User: The target is a polymerase nucleotidyl transferase domain-containing protein from Lentisphaerota: MIEYPNVYDSTNSGMLYMIDLLVANKPKIATICKNLQIHRLEVFGSASDGRFDSSHSDIDFIVEFDNSASSLGLLDRYLALATQLERLLGREVDLLTPKSIRNSYFQKKVDESRALIYEDRTGKVSA

The starting design is an 89-residue minibinder: MINFDFEDFGVDREDLEDLLRLFELYKAEGPLTEREIKRIANFIVLIINVNNVSKENVKRFLKFVAGYLYNFYDPEKVAEIMRIVSEKL

Folding the sequences together gives this model.
């Protein structure tokens, strides 16, 4: 049984909840990203496809890793980011890259709901 | 049988070794969970993207990855991993 909308009207109810959760945790997300040498982290809403299911909704992140002379291996950063975000947010997370989004049928939904969460502008090497 | 002769898929050797380490990590914990399936699938996609694997080499790489996964996991679990990978490419 799908939950009724309360007083909220639109298919955005899952996205609004997700924005509140992310806003509340944004400083901690930034600390995680900085420690793991993440260049950029964005979110897009699977809830934006018209379903609200707070108990089963994954959070989809678009991540760009800083791959320059990083001392942290890719797998170690991937696992740490995924597990730390999951622990912080209490939900499963998917970590996607910008290139995979361009090749998927999800492209339209992604473009409609992308929101920047973190970007490292300090120490950034232009490439 | 131990085979470290990796074909050149355009994937950095360190990244390929990381991928194989991830497969081994979950093998010892018993049957794959849904979370582990997603993590494996998403990491395969991540590897493809960070290495800018060409469309021609992606197919060869995925055949290699699937073949390797069958050494560790039930065919149903491997099929689910590869289905998720296909959706995200």
């Amino acid at each position: 049984m799908i939950e009724y909308p309360n007083v909220y009207d639109s298919t955005n109810s899952g996205m609004l909840y997700m924005i509140d959760l992310l806003v509340a945790n944004k400083p901690k997300i930034a600390t995680i990203c900085k420690n793991l040498q993440i260049h950029r982290l964005e979110v897009f809403g699977s809830a934006s496809d018209g379903r609200f299911d707070s108990s089963h909704s994954d959070i989809d992140f678009i991540v760009e890793f800083d791959n320059s002379a990083s001392s942290l291996g890719l797998l170690d950063r991937y696992l740490a980011l995924a597990t730390q975000l999951e622990r912080l947010l209490g939900r499963e997370v998917d970590l996607l890259t910008p290139k995979s989004i361009r090749n998927s049928y999800f492209q339209k939904k992604v473009d409609e709901s992308r929101a920047l969460i973190y970007e490292d502008r300090t120490g950034k090497v232009s490439a | 049988m131990i085979n470290f002769d990796f074909e050149d898929f355009g994937v950095d050797r360190e990244d390929l070794e990381d991928l194989l380490r991830l497969f081994e990590l979950y093998k010892a914990e018993g049957p794959l969970t849904e979370r582990e399936i997603k993590r494996i699938a998403n990491f395969i996609v991540l590897i493809i993207n960070v290495n800018n694997v060409s469309k021609e080499n992606v197919k060869r790489f995925l055949k290699f990855v699937a073949g390797y996964l069958y050494n560790f996991y039930d065919p149903e679990k491997v099929a689910e991993i590869m289905r998720i990978v296909s959706e995200k490419l």

Where do they meet?

Advisor: Every structure and outcome here is a prediction, and none rests on measurement. The site has a hydrophobic patch, target Phe65, Leu74, Leu75 and Tyr78, covered by Phe43 and Leu46 of binder helix 2. Binder Arg35, Lys38, Arg39 and Asn42 face the target's acidic Asp58, Glu86, Glu92 and Asp94, while binder Asn49 meets a polar edge at target Thr97, Lys99 and Ser100. Binder helix 1 rests against target Leu75, and helix 4 reaches target Leu96.

User: What happens in round 1, with binder isoleucine 37 to valine and asparagine 52 to aspartate?

Advisor: Predicted binding is essentially unchanged, so the start remains the working design. Binder position 37, in helix 2, has no lasting target contact either way. In the binder loop, Asn52 hydrogen-bonds to target Lys99, whereas Asp52 only grazes it despite their opposite charges.

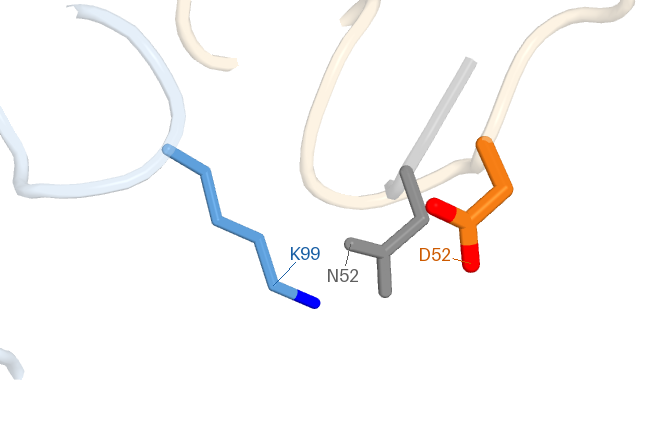
Asparagine 52 to aspartate, with the old side chain in gray, the new in orange and target Lys99 in blue. In every panel, a dashed line is a polar contact in that particular model; some don't hold up in repeat predictions, and the text doesn't count them.

User: And leucine 22 to phenylalanine, phenylalanine 43 to leucine and leucine 89 to methionine?

Advisor: This is a predicted loss, and it is dropped. Binder Phe43 touches target Leu74, Leu75 and Tyr78, but Leu43 retains only Tyr78, and binder Asp18 loses its hydrogen bond to the target backbone. Binder Phe22 adds target Leu79 and binder Met89 meets target Arg102, apparently too little to offset thinner coverage of the hydrophobic patch.

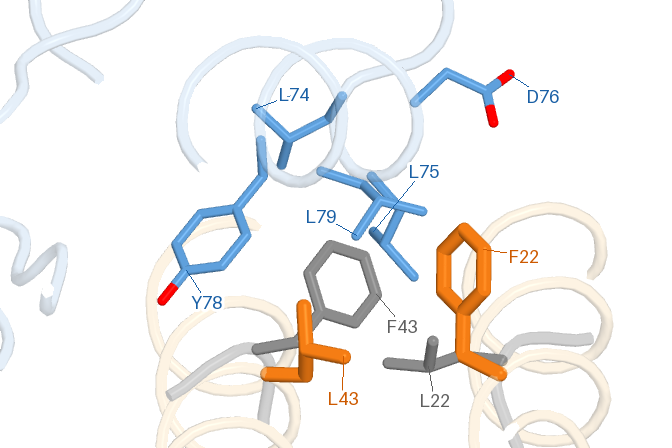
Phenylalanine 43 to leucine and leucine 22 to phenylalanine, with target Leu74, Leu75, Tyr78 and Leu79.

User: Round 3 takes asparagine 42 to isoleucine, leucine 46 to valine and asparagine 49 to tryptophan. What follows?

Advisor: The variant is expected to be a weaker binder and is set aside. Binder Ile42 and Trp49 still lie against the target, but the asparagines' hydrogen bonds to target Asp94, Thr97 and Ser100 disappear. The shorter binder Val46 also misses target Tyr78. Any of these could contribute.

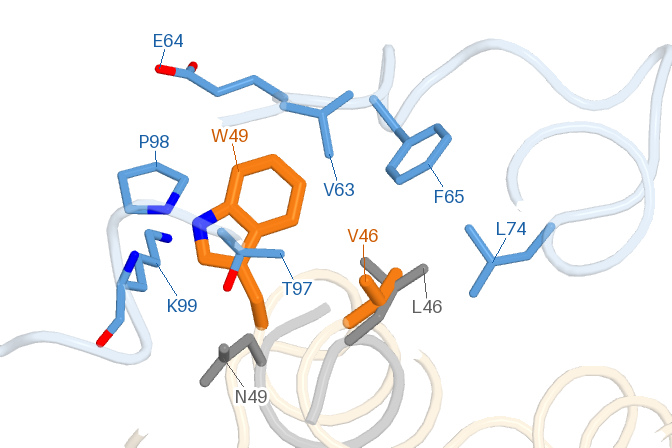
Asparagine 49 to tryptophan and leucine 46 to valine, with target Glu64, Phe65, Leu74, Thr97 and Lys99.

User: What about leucine 46 to lysine with asparagine 49 to aspartate?

Advisor: The pair is predicted to diminish binding greatly and is discarded. The binder has no reliable placement, so its new contacts are unknown. Binder Leu46 sits among target Phe65, Leu74 and Tyr78, where burying a charge would plausibly be costly, though Asp49 may share the blame.

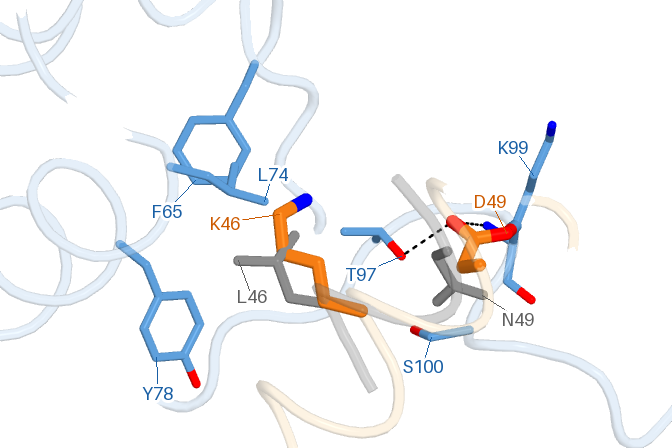
Leucine 46 to lysine and asparagine 49 to aspartate, with target Phe65, Leu74, Tyr78, Thr97 and Lys99.

User: How do arginine 35 to asparagine, lysine 38 to arginine and asparagine 42 to histidine fare?

Advisor: They bring a predicted gain and enter the working design. Binder Arg38 keeps the salt bridges to target Asp58 and Glu92 and adds Asp94; its broad guanidinium group may suit clustered carboxylates. Binder Asn35 trades salt bridges for a hydrogen bond to target Glu86 and contact with Glu92, while binder His42 leans on target Asp94 without the former hydrogen bond. Binder Arg39 gains packing against target Tyr78 and Leu79, although binder Leu46 slips off Tyr78. No single replacement can be credited.

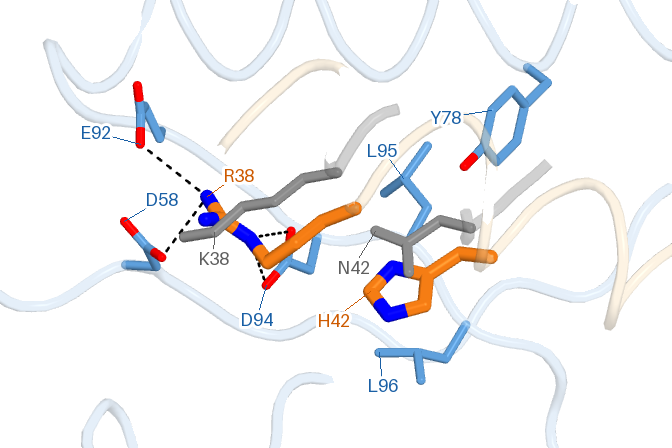
Lysine 38 to arginine and asparagine 42 to histidine, with target Asp58, Tyr78, Glu92 and Asp94.

User: What does round 6 give, with lysine 88 to leucine and leucine 89 to isoleucine?

Advisor: Together they are predicted to boost binding, and both are kept. In helix 4, binder Lys88 by now touches only target Leu96; Leu88 reaches Ser100 too, and a nonpolar side chain may sit more comfortably there. Binder residue 89 just brushes target Arg102 either way. Elsewhere, binder Arg39 gains a hydrogen bond to the backbone of target Val93, and binder Leu46 regains target Tyr78.

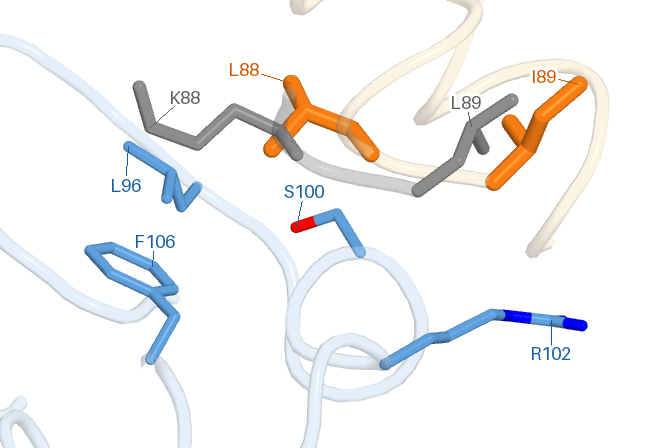
Lysine 88 to leucine and leucine 89 to isoleucine, with target Leu96, Ser100 and Arg102.

User: And leucine 25 to valine, tyrosine 26 to phenylalanine and phenylalanine 43 to tryptophan?

Advisor: A large predicted loss rules these out, and no dependable binding arrangement emerges. Binder Leu25 and Tyr26, in helix 1, only skim target Leu79, whereas binder Phe43 is central to the hydrophobic patch. Tryptophan may be too bulky there, but its effect is not isolated.

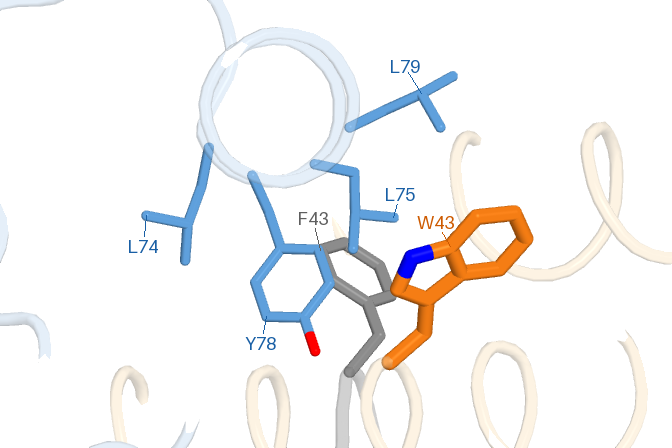
Phenylalanine 43 to tryptophan, with target Leu74, Leu75, Tyr78 and Leu79.

User: What about asparagine 49 to histidine alone?

Advisor: This is expected to be a stronger binder and becomes the working design. Binder Asn49 hydrogen-bonds to target Thr97 and touches Lys99. His49 preserves both, adds packing against target Thr97 and Ser100, and forms a backbone hydrogen bond with Lys99. Its ring seems to offer more surface while still bonding to Thr97, which tryptophan fails to do. Binder Leu88 also gains a backbone hydrogen bond to target Ser100.

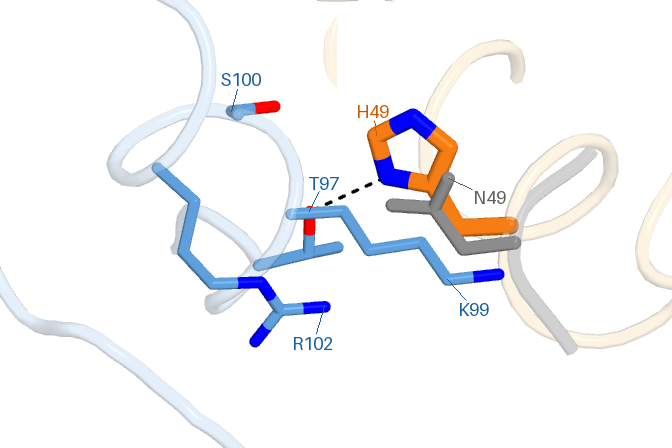
Asparagine 49 to histidine, with target Thr97, Lys99 and Ser100.

User: Round 9 changes leucine 46 to tyrosine. With what result?

Advisor: It is predicted to diminish binding, so leucine stays. Binder Tyr46 holds target Phe65, Leu74 and Thr97 but loses Tyr78. Hydrogen bonds from binder Arg39 to target Tyr78 and binder Asn52 to target Lys99 also go, suggesting that the larger ring disturbs how the helix sits.

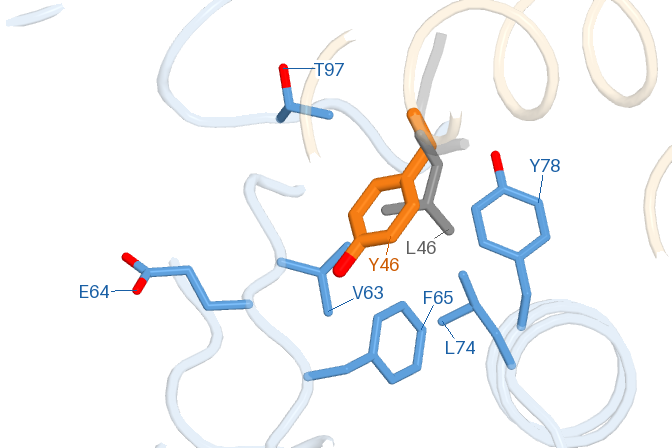
Leucine 46 to tyrosine, with target Phe65, Leu74, Tyr78 and Thr97.

User: And aspartate 18 to leucine with phenylalanine 43 to tryptophan?

Advisor: A much weaker binder is expected, and neither is adopted. The variant cannot be placed with confidence. Binder Asp18, in helix 1, hydrogen-bonds to the backbone of target Leu74 and Leu75, which a leucine side chain cannot do. Binder Trp43 again accompanies a large loss, but either replacement could be responsible.

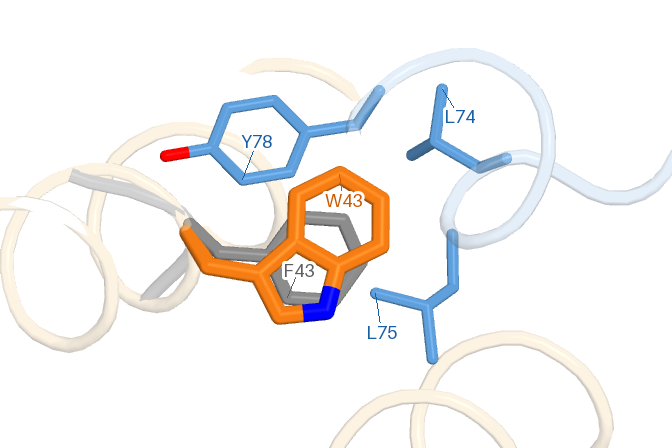
Phenylalanine 43 to tryptophan, overlaid on the earlier design's pose, with target Leu74, Leu75 and Tyr78.

User: What comes of asparagine 35 to lysine and isoleucine 89 to valine?

Advisor: Predicted binding stays level, and the working design stands. Binder Lys35 turns the hydrogen bond with target Glu86 into a salt bridge, and binder Val89 makes a backbone hydrogen bond to target Asn103, while binder Asn52 loses its bond to target Lys99. A positive charge at 35 appears optional.

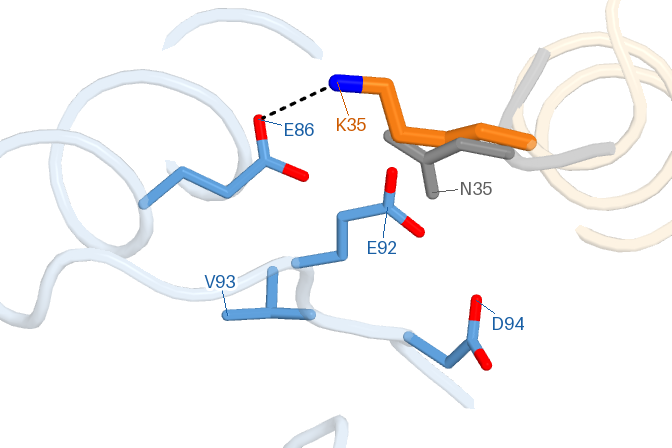
Asparagine 35 to lysine, with target Glu86 and Glu92.

User: How about arginine 38 to lysine and phenylalanine 43 to tyrosine?

Advisor: The result is a predicted loss, so neither carries forward. Binder Lys38 bridges to target Asp58 and Asp94 but not Glu92. Binder Tyr43 loses target Leu74, and binder Asp18 loses its hydrogen bonds to the target backbone. The added hydroxyl may fit the nonpolar patch poorly, though the missing salt bridge could matter too.

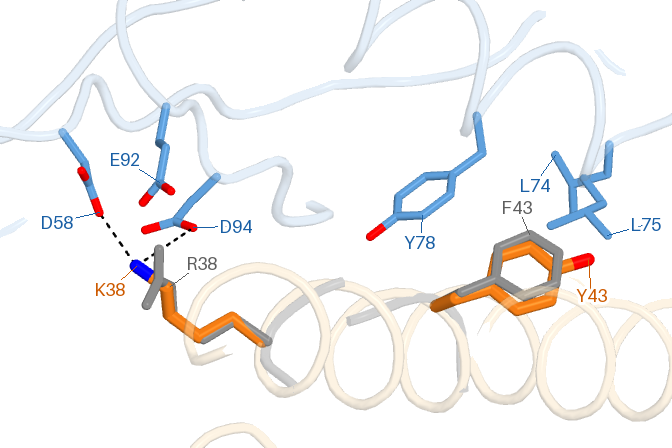
Arginine 38 to lysine and phenylalanine 43 to tyrosine, with target Asp58, Leu74, Tyr78, Glu92 and Asp94.

User: Round 13 combines glutamate 14 to lysine, leucine 22 to methionine and valine 50 to tyrosine. What happens?

Advisor: Little change in binding is predicted, and none is retained. Binder residue 14 goes from grazing target Gly73 to no stable contact, and binder Met22 adds target Leu79. Binder Tyr50 settles against target Phe65, Asn67 and Leu74 and hydrogen-bonds to the Phe65 backbone, where valine hardly reaches. Some contacts vanish elsewhere, but the contacts do not clearly explain the flat result.

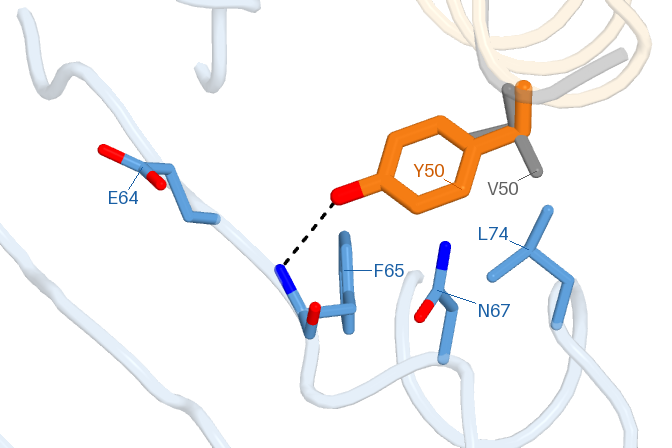
Valine 50 to tyrosine, with target Phe65, Asn67 and Leu74.

User: And aspartate 18 to glutamate, arginine 38 to leucine and phenylalanine 43 to leucine?

Advisor: These are predicted to diminish binding sharply and are rejected. With no trustworthy placement, the cause can only be inferred. Binder Leu38 cannot form salt bridges with the acidic cluster, Leu43 offers less surface, and the longer Glu18 may misalign the hydrogen bonds to the target backbone.

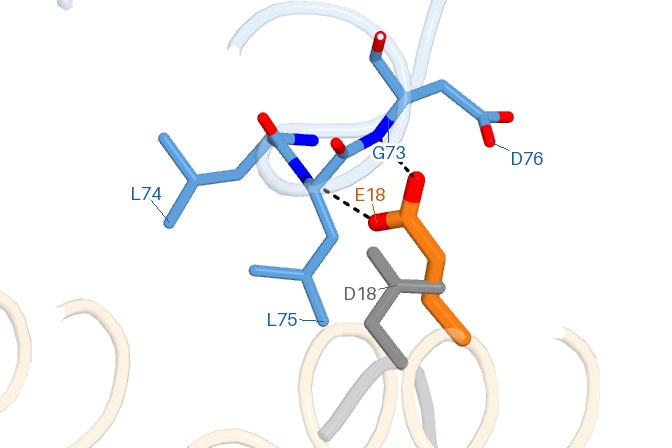
Aspartate 18 to glutamate, with target Gly73, Leu74, Leu75 and Asp76.

User: What does arginine 21 to methionine do?

Advisor: It leaves predicted binding about the same, so arginine remains. In helix 1, binder Met21 gives up the salt bridge to target Asp76 but still rests on Leu75, and binder Leu22 picks up target Leu79. That salt bridge seems dispensable.

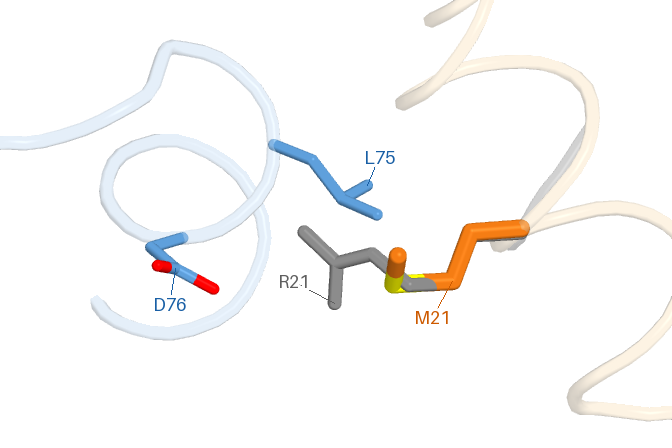
Arginine 21 to methionine, with target Leu75 and Asp76.

User: And leucine 46 to phenylalanine?

Advisor: That is a predicted loss, and leucine is retained. Like tyrosine, binder Phe46 keeps target Phe65, Leu74 and Thr97 but loses Tyr78. Since phenylalanine has no hydroxyl, the ring's size or shape is the likelier problem for both.

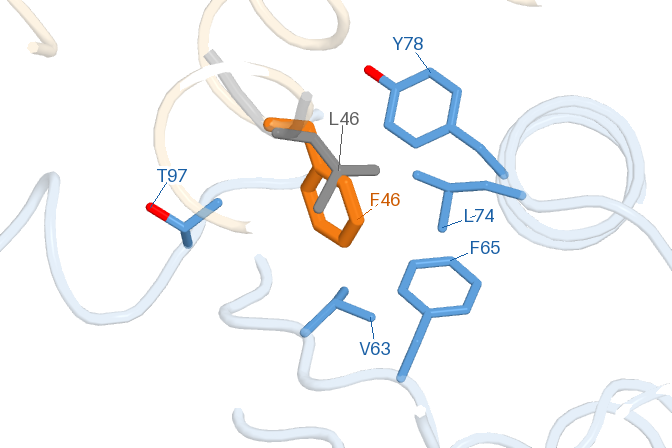
Leucine 46 to phenylalanine, with target Phe65, Leu74, Tyr78 and Thr97.

User: Which design is best overall?

Advisor: The working design from round 8, which is expected to be a far stronger binder than the start. It carries Asn35, Arg38, His42, His49, Leu88 and Ile89: MINFDFEDFGVDREDLEDLLRLFELYKAEGPLTENEIRRIAHFIVLIIHVNNVSKENVKRFLKFVAGYLYNFYDPEKVAEIMRIVSELI

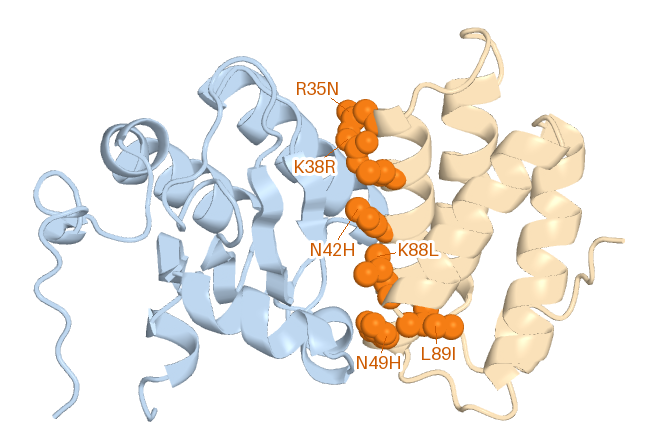
The final complex, with the target in pale blue, the binder in pale orange and side chains that differ from the start as orange spheres.

User: What does this target want from a binder?

Advisor: The predictions favor a closely fitted hydrophobic center on helix 2, with binder Phe43 and Leu46 covering target Phe65, Leu74, Leu75 and Tyr78. Beside it, they favor binder Arg38 and Arg39 facing the acidic cluster, and His49, a compact hydrogen-bonding ring, at target Thr97. They also support keeping binder Asp18 against the target backbone, and Leu88 with Ile89 at the binder's tail. Among the adopted replacements, only His49 shows its predicted gain in isolation.

Positive charge at binder positions 21 and 35 appears optional, and extra bulk at 50 shows no clear benefit. The predictions argue most directly against aromatic rings at binder position 46. From combined replacements, they also caution against shrinking or charging that residue, replacing Phe43 or Asp18, and giving up arginine at 38.